The binder covers a mostly helical surface of a bacterial OsmC family peroxiredoxin, where hydrophobic side chains lie among charged ones, many of them basic.

Target sequence: MPDVRVDLHWTGTGLEFEGGPSGGVRVRLDGNSRSAISPIQAMLLSLVGCTAADIVDILTKMRVPLDGLEVVAEGDRAPEPPRRFVRIRLVYRVHVPEDARAKVERAVALSHEKYCSVLHTLRPDVVIETAIELVP

Starting nanobody (VHH): QVQLVESGGGLVQSGDSLRLSCTASGRLDGLLVMGWYRQAPGKRRELVADIWVDGVTDYADSVKGRFTISRDNTKDTVYLQMNSLKPEDTAVYYCNAGLVGVEPEYWGKGTQVTVSS

Backbone model:
């Protein structure tokens, strides 16, 4: 049995689709990014969702008082088909006390080096650039 | 599911040493941190020491320099070497483990450490 299963169906309109896990939450995709996020945006969003979830979980277990987290991801794509990501820049804005910088850096490093399965599913030659901004 | 089994508690005199051990078993995928908390009668449970998957350790101020946390080569077992024990160290000592993505942390049943003056 597979660990993860999703299904997807075409809505019959444009490049619009609906899918998700059996019995679970459904999401929409739009190849044209008009009525829903595109598949490439969904891939980028899944990356930051994965690292963000790790960071929240790890900082909580470090007993860091975490008041908020925003993440921005920007991806550069190759100019020719298949136009895959070649560079992704991640900016974490982490709402913590100023003295927590080292712990935040550790939490990001732990996610990126070991725990984030989405990141480790990417081609290893995708350049990942990371910035961390503390917001006291 | 994860199970934690502590051993090594007991009754000792002030100035003595004890070594606690805790062995984890079960689904250990995603293990992030293992460590020790203690609870004295009428007190809150407090962190004593922990060791993280990357080898970083933390200690409560009250035990720094006296206690050492370590991990065996398999990383399933952690040890707490407790030197220069004081009556104030008397408590039930609980093993604790946290896994990435697992909301409840796991706890052992505890082992009593009693330090007489």
């Amino acid at each position: 049995m597979p660990d993860v299963r999703v299904d997807l169906h075409w809505t019959g309109t444009g490049l619009e689709f609906e899918g998700g896990p059996s019995g679970g939450v459904r999401v929409r995709l739009d190849g044209n990014s008009r009525s829903a996020i595109s598949p490439i945006q969904a891939m980028l969003l899944s990356l930051v969702g994965c690292t963000a979830a790790d960071i929240v979980d790890i900082l909580t277990k470090m007993r860091v008082p975490l008041d908020g987290l925003e993440v921005v991801a920007e991806g550069d794509r190759a100019p020719e088909p298949p136009r895959r990501f070649v560079r992704i820049r991640l900016v974490y804005r982490v709402h913590v006390p100023e003295d927590a910088r080292a712990k935040v850096e550790r939490a990001v490093a732990l996610s990126h080096e070991k725990y984030c399965s989405v990141l480790h599913t990417l081609r290893p030659d995708v350049v990942i650039e990371t910035a961390i901004e503390l917001v006291p | 599911q994860v199970q934690l089994v502590e051993s090594g508690g007991g009754l000792v005199q002030s100035g003595d040493s004890l070594r606690l051990s805790c062995t984890a078993s079960g689904r250990l995928d995603g293990l992030l941190v293992m460590g020790w908390y203690r609870q004295a009668p009428g007190k809150r449970r407090e962190l004593v020491a922990d060791i993280w998957v990357d080898g970083v350790t933390d200690y409560a101020d009250s035990v720094k320099g006296r206690f050492t946390i370590s991990r065996d080569n398999t990383k399933d077992t952690v040890y707490l070497q407790m030197n220069s024990l004081k009556p104030e160290d008397t408590a039930v000592y609980y093993c604790n483990a946290g896994l990435v993505g697992v909301e409840p942390e796991y706890w052992g049943k505890g082992t009593q450490v009693t330090v007489s003056s």

Residues are numbered sequentially along each chain, without an antibody numbering scheme. All structures and outcomes here come from a structural model and, though plausible, are unverified by experiment.

At the outset, the binder's CDR1 and CDR3 lie around target Ile58, Lys61 and Tyr115, while CDR2 reaches Met62, Arg63, Arg106 and Leu110. Every substitution is made in the binder, on the current lead, which is initially the starting design.

## Round 1: L99K

L99K is predicted to bind worse than the starting design. This CDR3 position keeps its backbone hydrogen bond to target Lys61, but binder Leu32 loses contact with Lys61, and binder Val53 with target Lys114. A positive charge may be unwelcome near this basic surface.

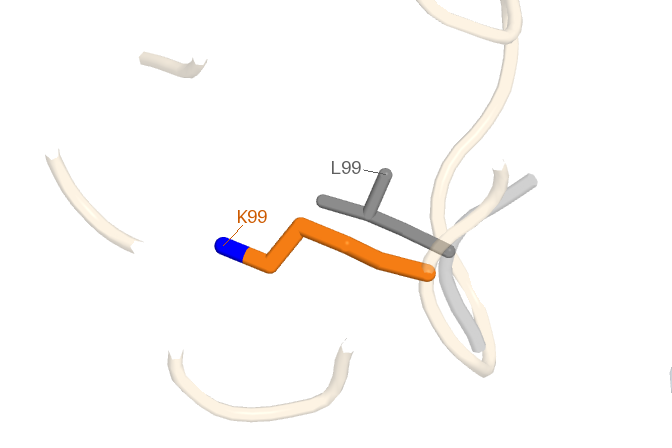
L99K, with the old side chain in gray and the new in orange; target residues, blue in the close-ups, are too distant to be drawn here. These views use one predicted model apiece and draw its polar contacts as dashes; the description keeps to bonds found in a majority of the models.

## Round 2: V53N/V100T

V53N/V100T scores far below the current lead. Binder Val53 in CDR2 and Val100 in CDR3 both rested against target Tyr115, and Val53 also against Lys114. The variant cannot be placed reliably. Polar groups may suit this aromatic patch poorly, though neither substitution can be blamed alone.

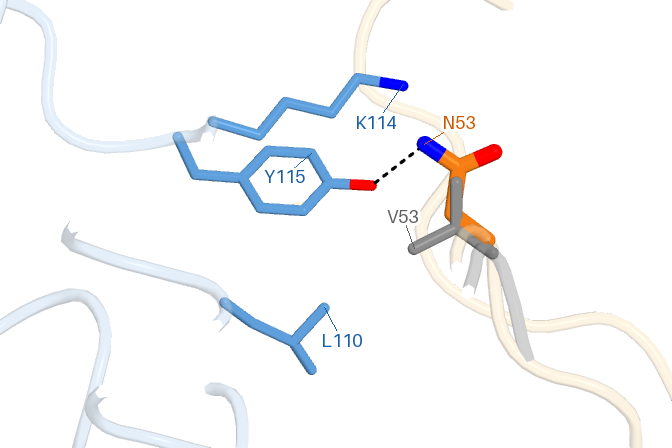
V53N with target Leu110, Lys114 and Tyr115.

## Round 3: V100F

V100F is expected to hurt badly. The ring adds target Asp54 and Ile58 to the existing Tyr115 contact, and binder Glu105 pairs with target Arg63. However, binder Leu31 loses its backbone hydrogen bond to Tyr115, Leu32 leaves Ile58, and Asp50 loses its salt bridge to Arg63. The bulky ring probably gains its contacts by displacing its neighbours.

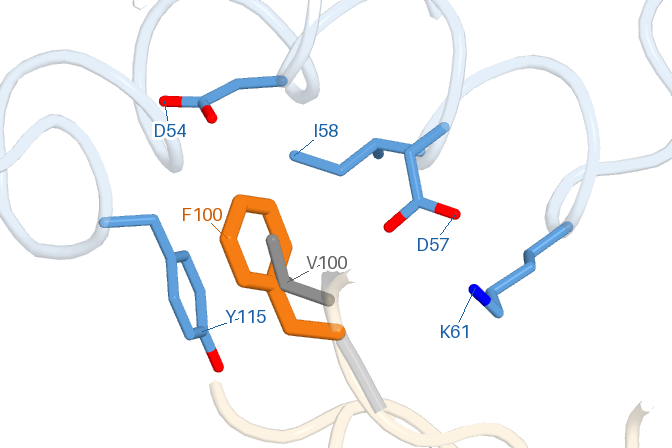
V100F with target Asp54, Asp57, Ile58, Lys61 and Tyr115.

## Round 4: D54K

With D54K, predicted binding is far worse. Binder Asp54, in CDR2, formed a salt bridge with target Arg106 and lay against Leu110. The variant has no dependable pose, plausibly because lysine turns that attraction into repulsion.

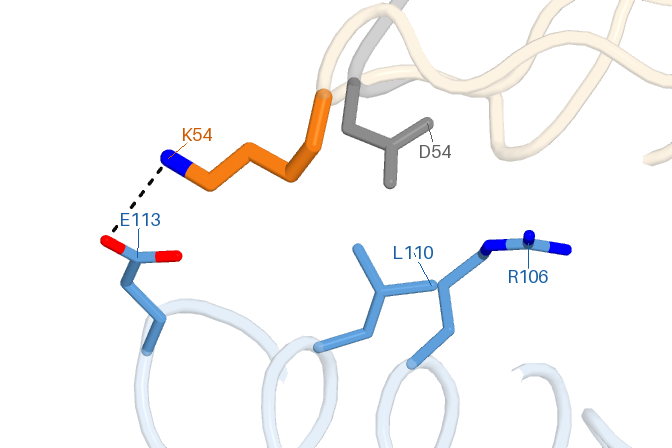
D54K with target Arg106, Leu110 and Glu113.

## Round 5: L99P

L99P falls far below the current lead in score, and its placement is uncertain. Proline lacks an amide hydrogen and restricts the backbone, so it may disrupt the CDR3 shape that lets position 99 hydrogen-bond to target Lys61.

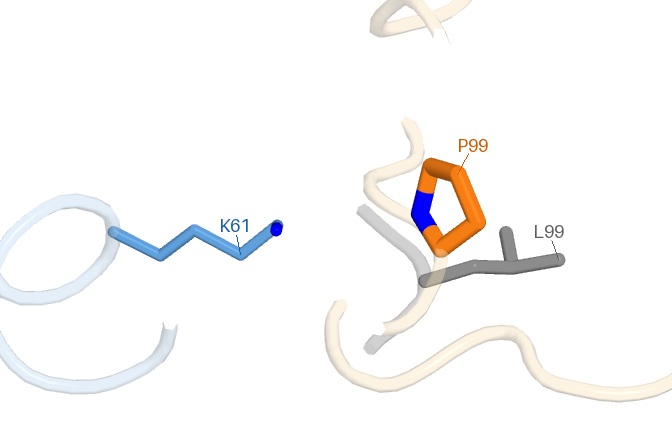
L99P with target Lys61.

## Round 6: L32N/D50E

L32N/D50E is predicted to bind much worse. Binder Leu32, in CDR1, nestled among target Ile58, Lys61 and Tyr115, while Asp50, in CDR2, paired with target Arg63. No convincing pose emerges. Lost hydrophobic packing, an overlong acid, or both could be responsible.

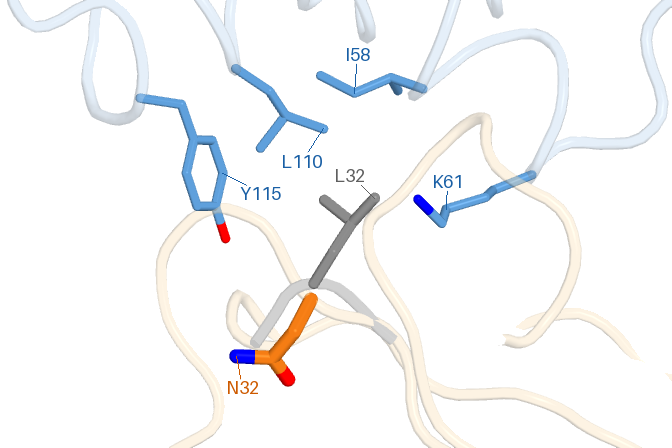
L32N, laid onto the earlier design's pose, with target Ile58, Lys61, Leu110 and Tyr115.

## Round 7: D58E/V100I

D58E/V100I scores above the current lead and replaces it. Binder Asp58, in CDR2, had no lasting contact, whereas the longer glutamate forms salt bridges with target Arg63, Lys103 and Arg106. Binder Ile100 keeps Tyr115 and adds target Asp54, Asp57 and Ile58, apparently filling space without phenylalanine's disruption. Binder Leu32 does slip off Lys61. Either substitution, or both, could account for the gain.

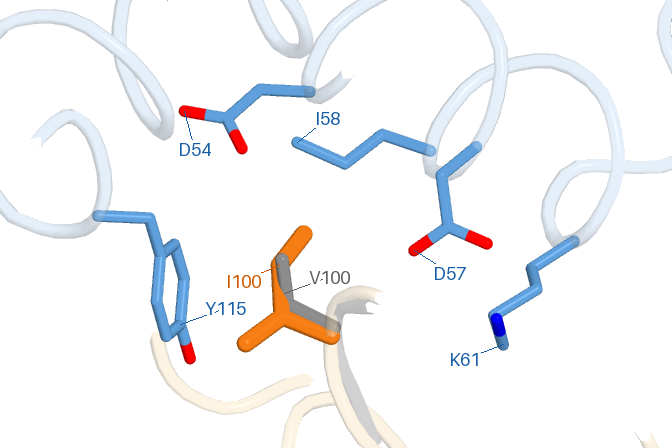
V100I with target Asp54, Asp57, Ile58, Lys61 and Tyr115.

## Round 8: L32M/D50G

L32M/D50G is expected to hurt. Binder Met32 keeps leucine's contacts and regains target Lys61, but Gly50 cannot form the salt bridge to target Arg63. Binder Glu58 also loses Arg63 and Lys103, and framework Leu47 loses its packing against Arg63. Although binder Glu105 picks up that arginine, the disturbed network seems the likelier cause of the decline.

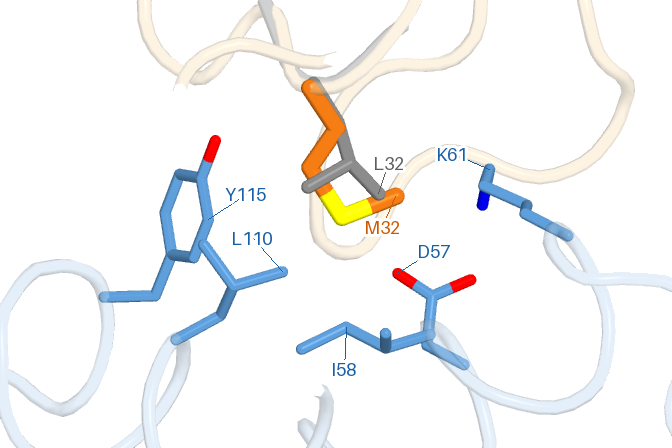
L32M with target Asp57, Ile58, Lys61, Leu110 and Tyr115.

## Round 9: D50Q

On its own, D50Q is predicted to bind worse. The neutral glutamine holds no steady contact, and the previous round's pattern recurs: binder Leu47 and Glu58 lose the same partners, Glu105 pairs with target Arg63, and position 32 regains Lys61. This suggests that binder Asp50 holds Arg63 where other residues can reach it.

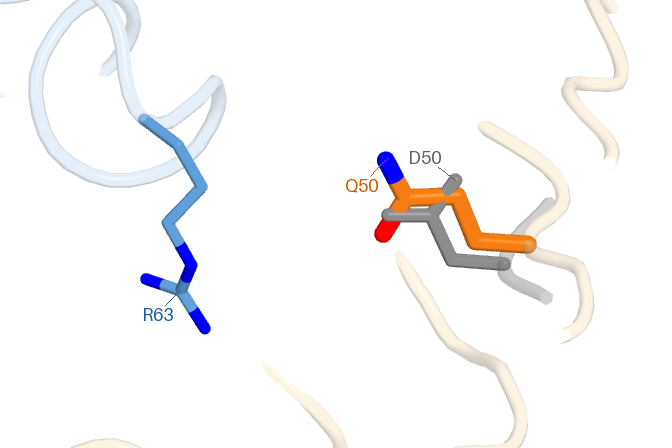
D50Q with target Arg63.

## Round 10: W52F

W52F is predicted to bind better and becomes the current lead. The smaller CDR2 ring stays on target Met62 but gives up Lys61, which binder Leu32 now touches again. Binder Glu103 also no longer sits close to the like-charged target Asp57. Phenylalanine may let the surrounding loops settle more comfortably.

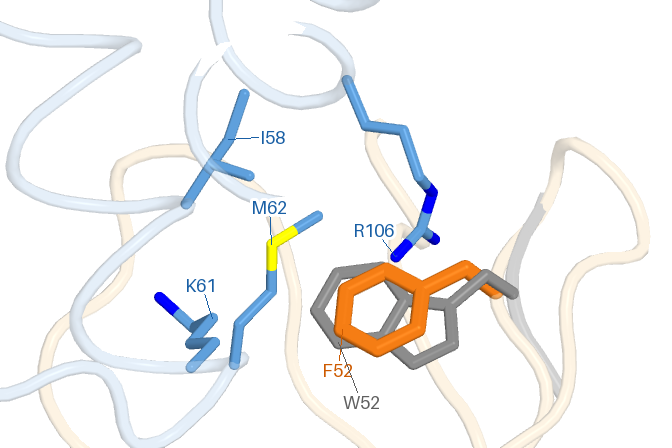
W52F with target Ile58, Lys61, Met62 and Arg106.

## Round 11: E58N

E58N scores below the current lead. Binder Glu58 was bridging target Arg63 and Lys103, and the shorter, neutral asparagine engages neither. Since aspartate also made no stable contact here, the position appears to need both charge and reach.

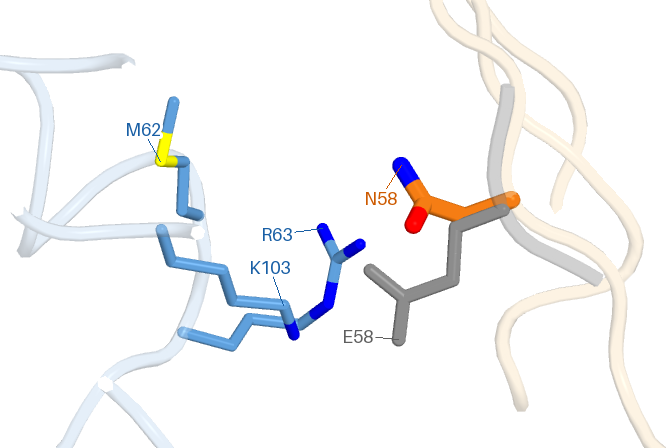
E58N with target Met62, Arg63 and Lys103.

## Round 12: D54N

D54N is expected to hurt severely. Binder Asn54 still lies against target Leu110, but the salt bridge to Arg106 is gone, as is binder Val53's contact with Lys114. Asparagine nearly matches aspartate in shape, so this result, like D54K, points to the negative charge as what matters.

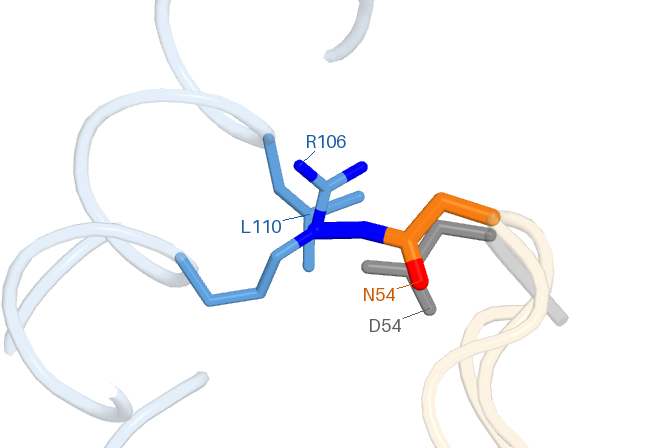
D54N with target Arg106 and Leu110.

## Round 13: L32W/D50L

L32W/D50L scores far below the current lead, and the pose shifts. Binder Trp32 keeps none of leucine's contacts, while Leu50 trades the Arg63 salt bridge for packing against target Lys61 and Met62. Binder Tyr37, Leu47 and Phe52 find new packing, but Tyr37 loses its hydrogen bond to Arg63, and binder Asp54 leaves Arg106 and Leu110. Excess bulk, lost charge, or both may drive the shift.

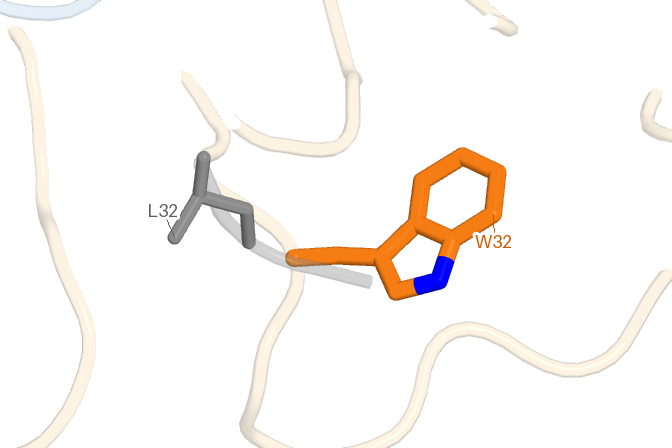
L32W, with the old binder laid onto the new pose and no target residue near enough to draw.

## Round 14: G101R

G101R is expected to help, and it is carried forward. This CDR3 position keeps its backbone hydrogen bond to target Asp57, while the new side chain lies against target Ala53 and forms a salt bridge with target Asp54. The arginine finds an acidic patch on an otherwise basic surface. That seems to outweigh binder Ile100 losing contact with Asp57 and binder Glu103 again approaching it.

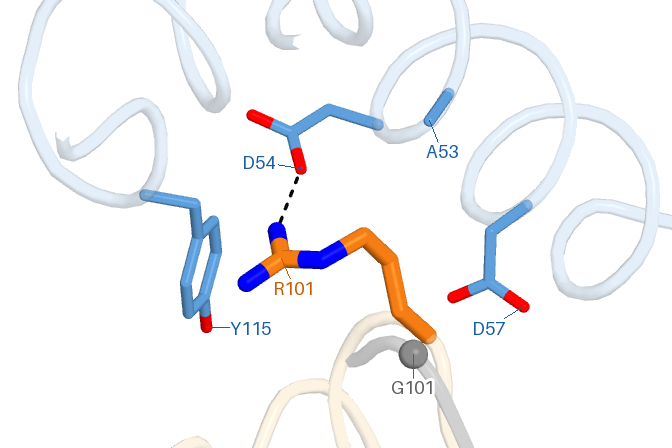
G101R with target Ala53, Asp54, Asp57 and Tyr115.

## Round 15: F52S

F52S is predicted to bind far worse. Serine loses the ring's contact with target Met62. The backbone hydrogen bond to target Tyr115 passes from binder Leu31 to Gly30, while binder Leu32 leaves Tyr115 and Val53 leaves Lys114. Position 52 likely needs enough hydrophobic bulk to cover Met62 and support its neighbours.

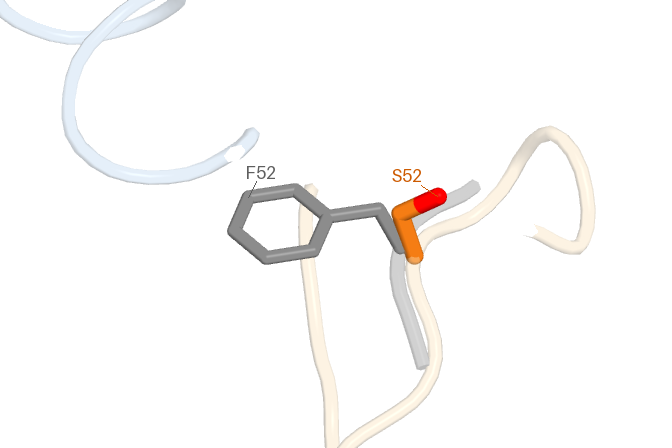
F52S, with the old binder laid onto the new pose and no target residue within drawing range.

## Round 16: L31N/E58K

L31N/E58K scores far below the current lead. Binder Asn31, in CDR1, loses the backbone hydrogen bond to target Tyr115, and Lys58 replaces two salt bridges with a like charge beside target Arg63. Binder Phe52 and Arg101 gain some packing, but Val53 leaves Lys114 and Tyr115, and binder Asp54 leaves Leu110. Repulsion is a plausible cause, though the two substitutions cannot be separated.

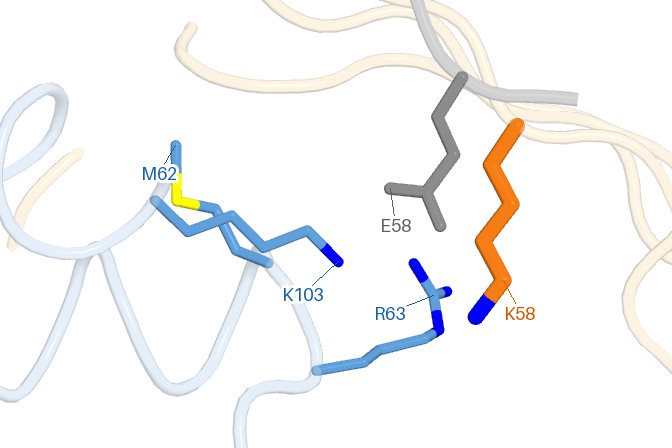
E58K with target Met62, Arg63 and Lys103.

## What this target asks of a binder

The best design overall carries W52F/D58E/V100I/G101R. It is predicted to bind far better than the start, with a confidently modelled interface.

Final sequence: QVQLVESGGGLVQSGDSLRLSCTASGRLDGLLVMGWYRQAPGKRRELVADIFVDGVTEYADSVKGRFTISRDNTKDTVYLQMNSLKPEDTAVYYCNAGLIRVEPEYWGKGTQVTVSS

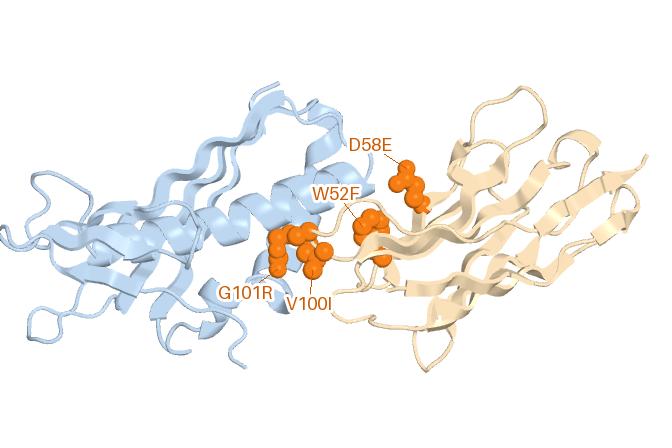
The final complex, with the target in pale blue, the binder in pale orange and the side chains that differ from the start as orange spheres.

The predictions favor charges matched to each patch. Binder Asp50 and Glu58, joined by framework Tyr37 and Leu47, engage target Arg63, and Glu58 also reaches Lys103. Binder Asp54 pairs with target Arg106, while Arg101 meets the target's own Asp54.

Between these, they favor hydrophobic side chains of moderate size: binder Phe52 on target Met62, with Leu32, Val53 and Ile100 around target Tyr115. Backbone hydrogen bonds from binder Leu31 to Tyr115, Leu99 and Val102 to Lys61, and Arg101 to Asp57 complete the interface.

The predictions argue against removing the acids at binder positions 50, 54 and 58, shrinking 52 to serine, placing lysine or proline at 99, or enlarging 100 to phenylalanine. Polar residues at 31, 32, 53 and 100, and tryptophan at 32, also look unpromising, though each was tried only alongside another substitution.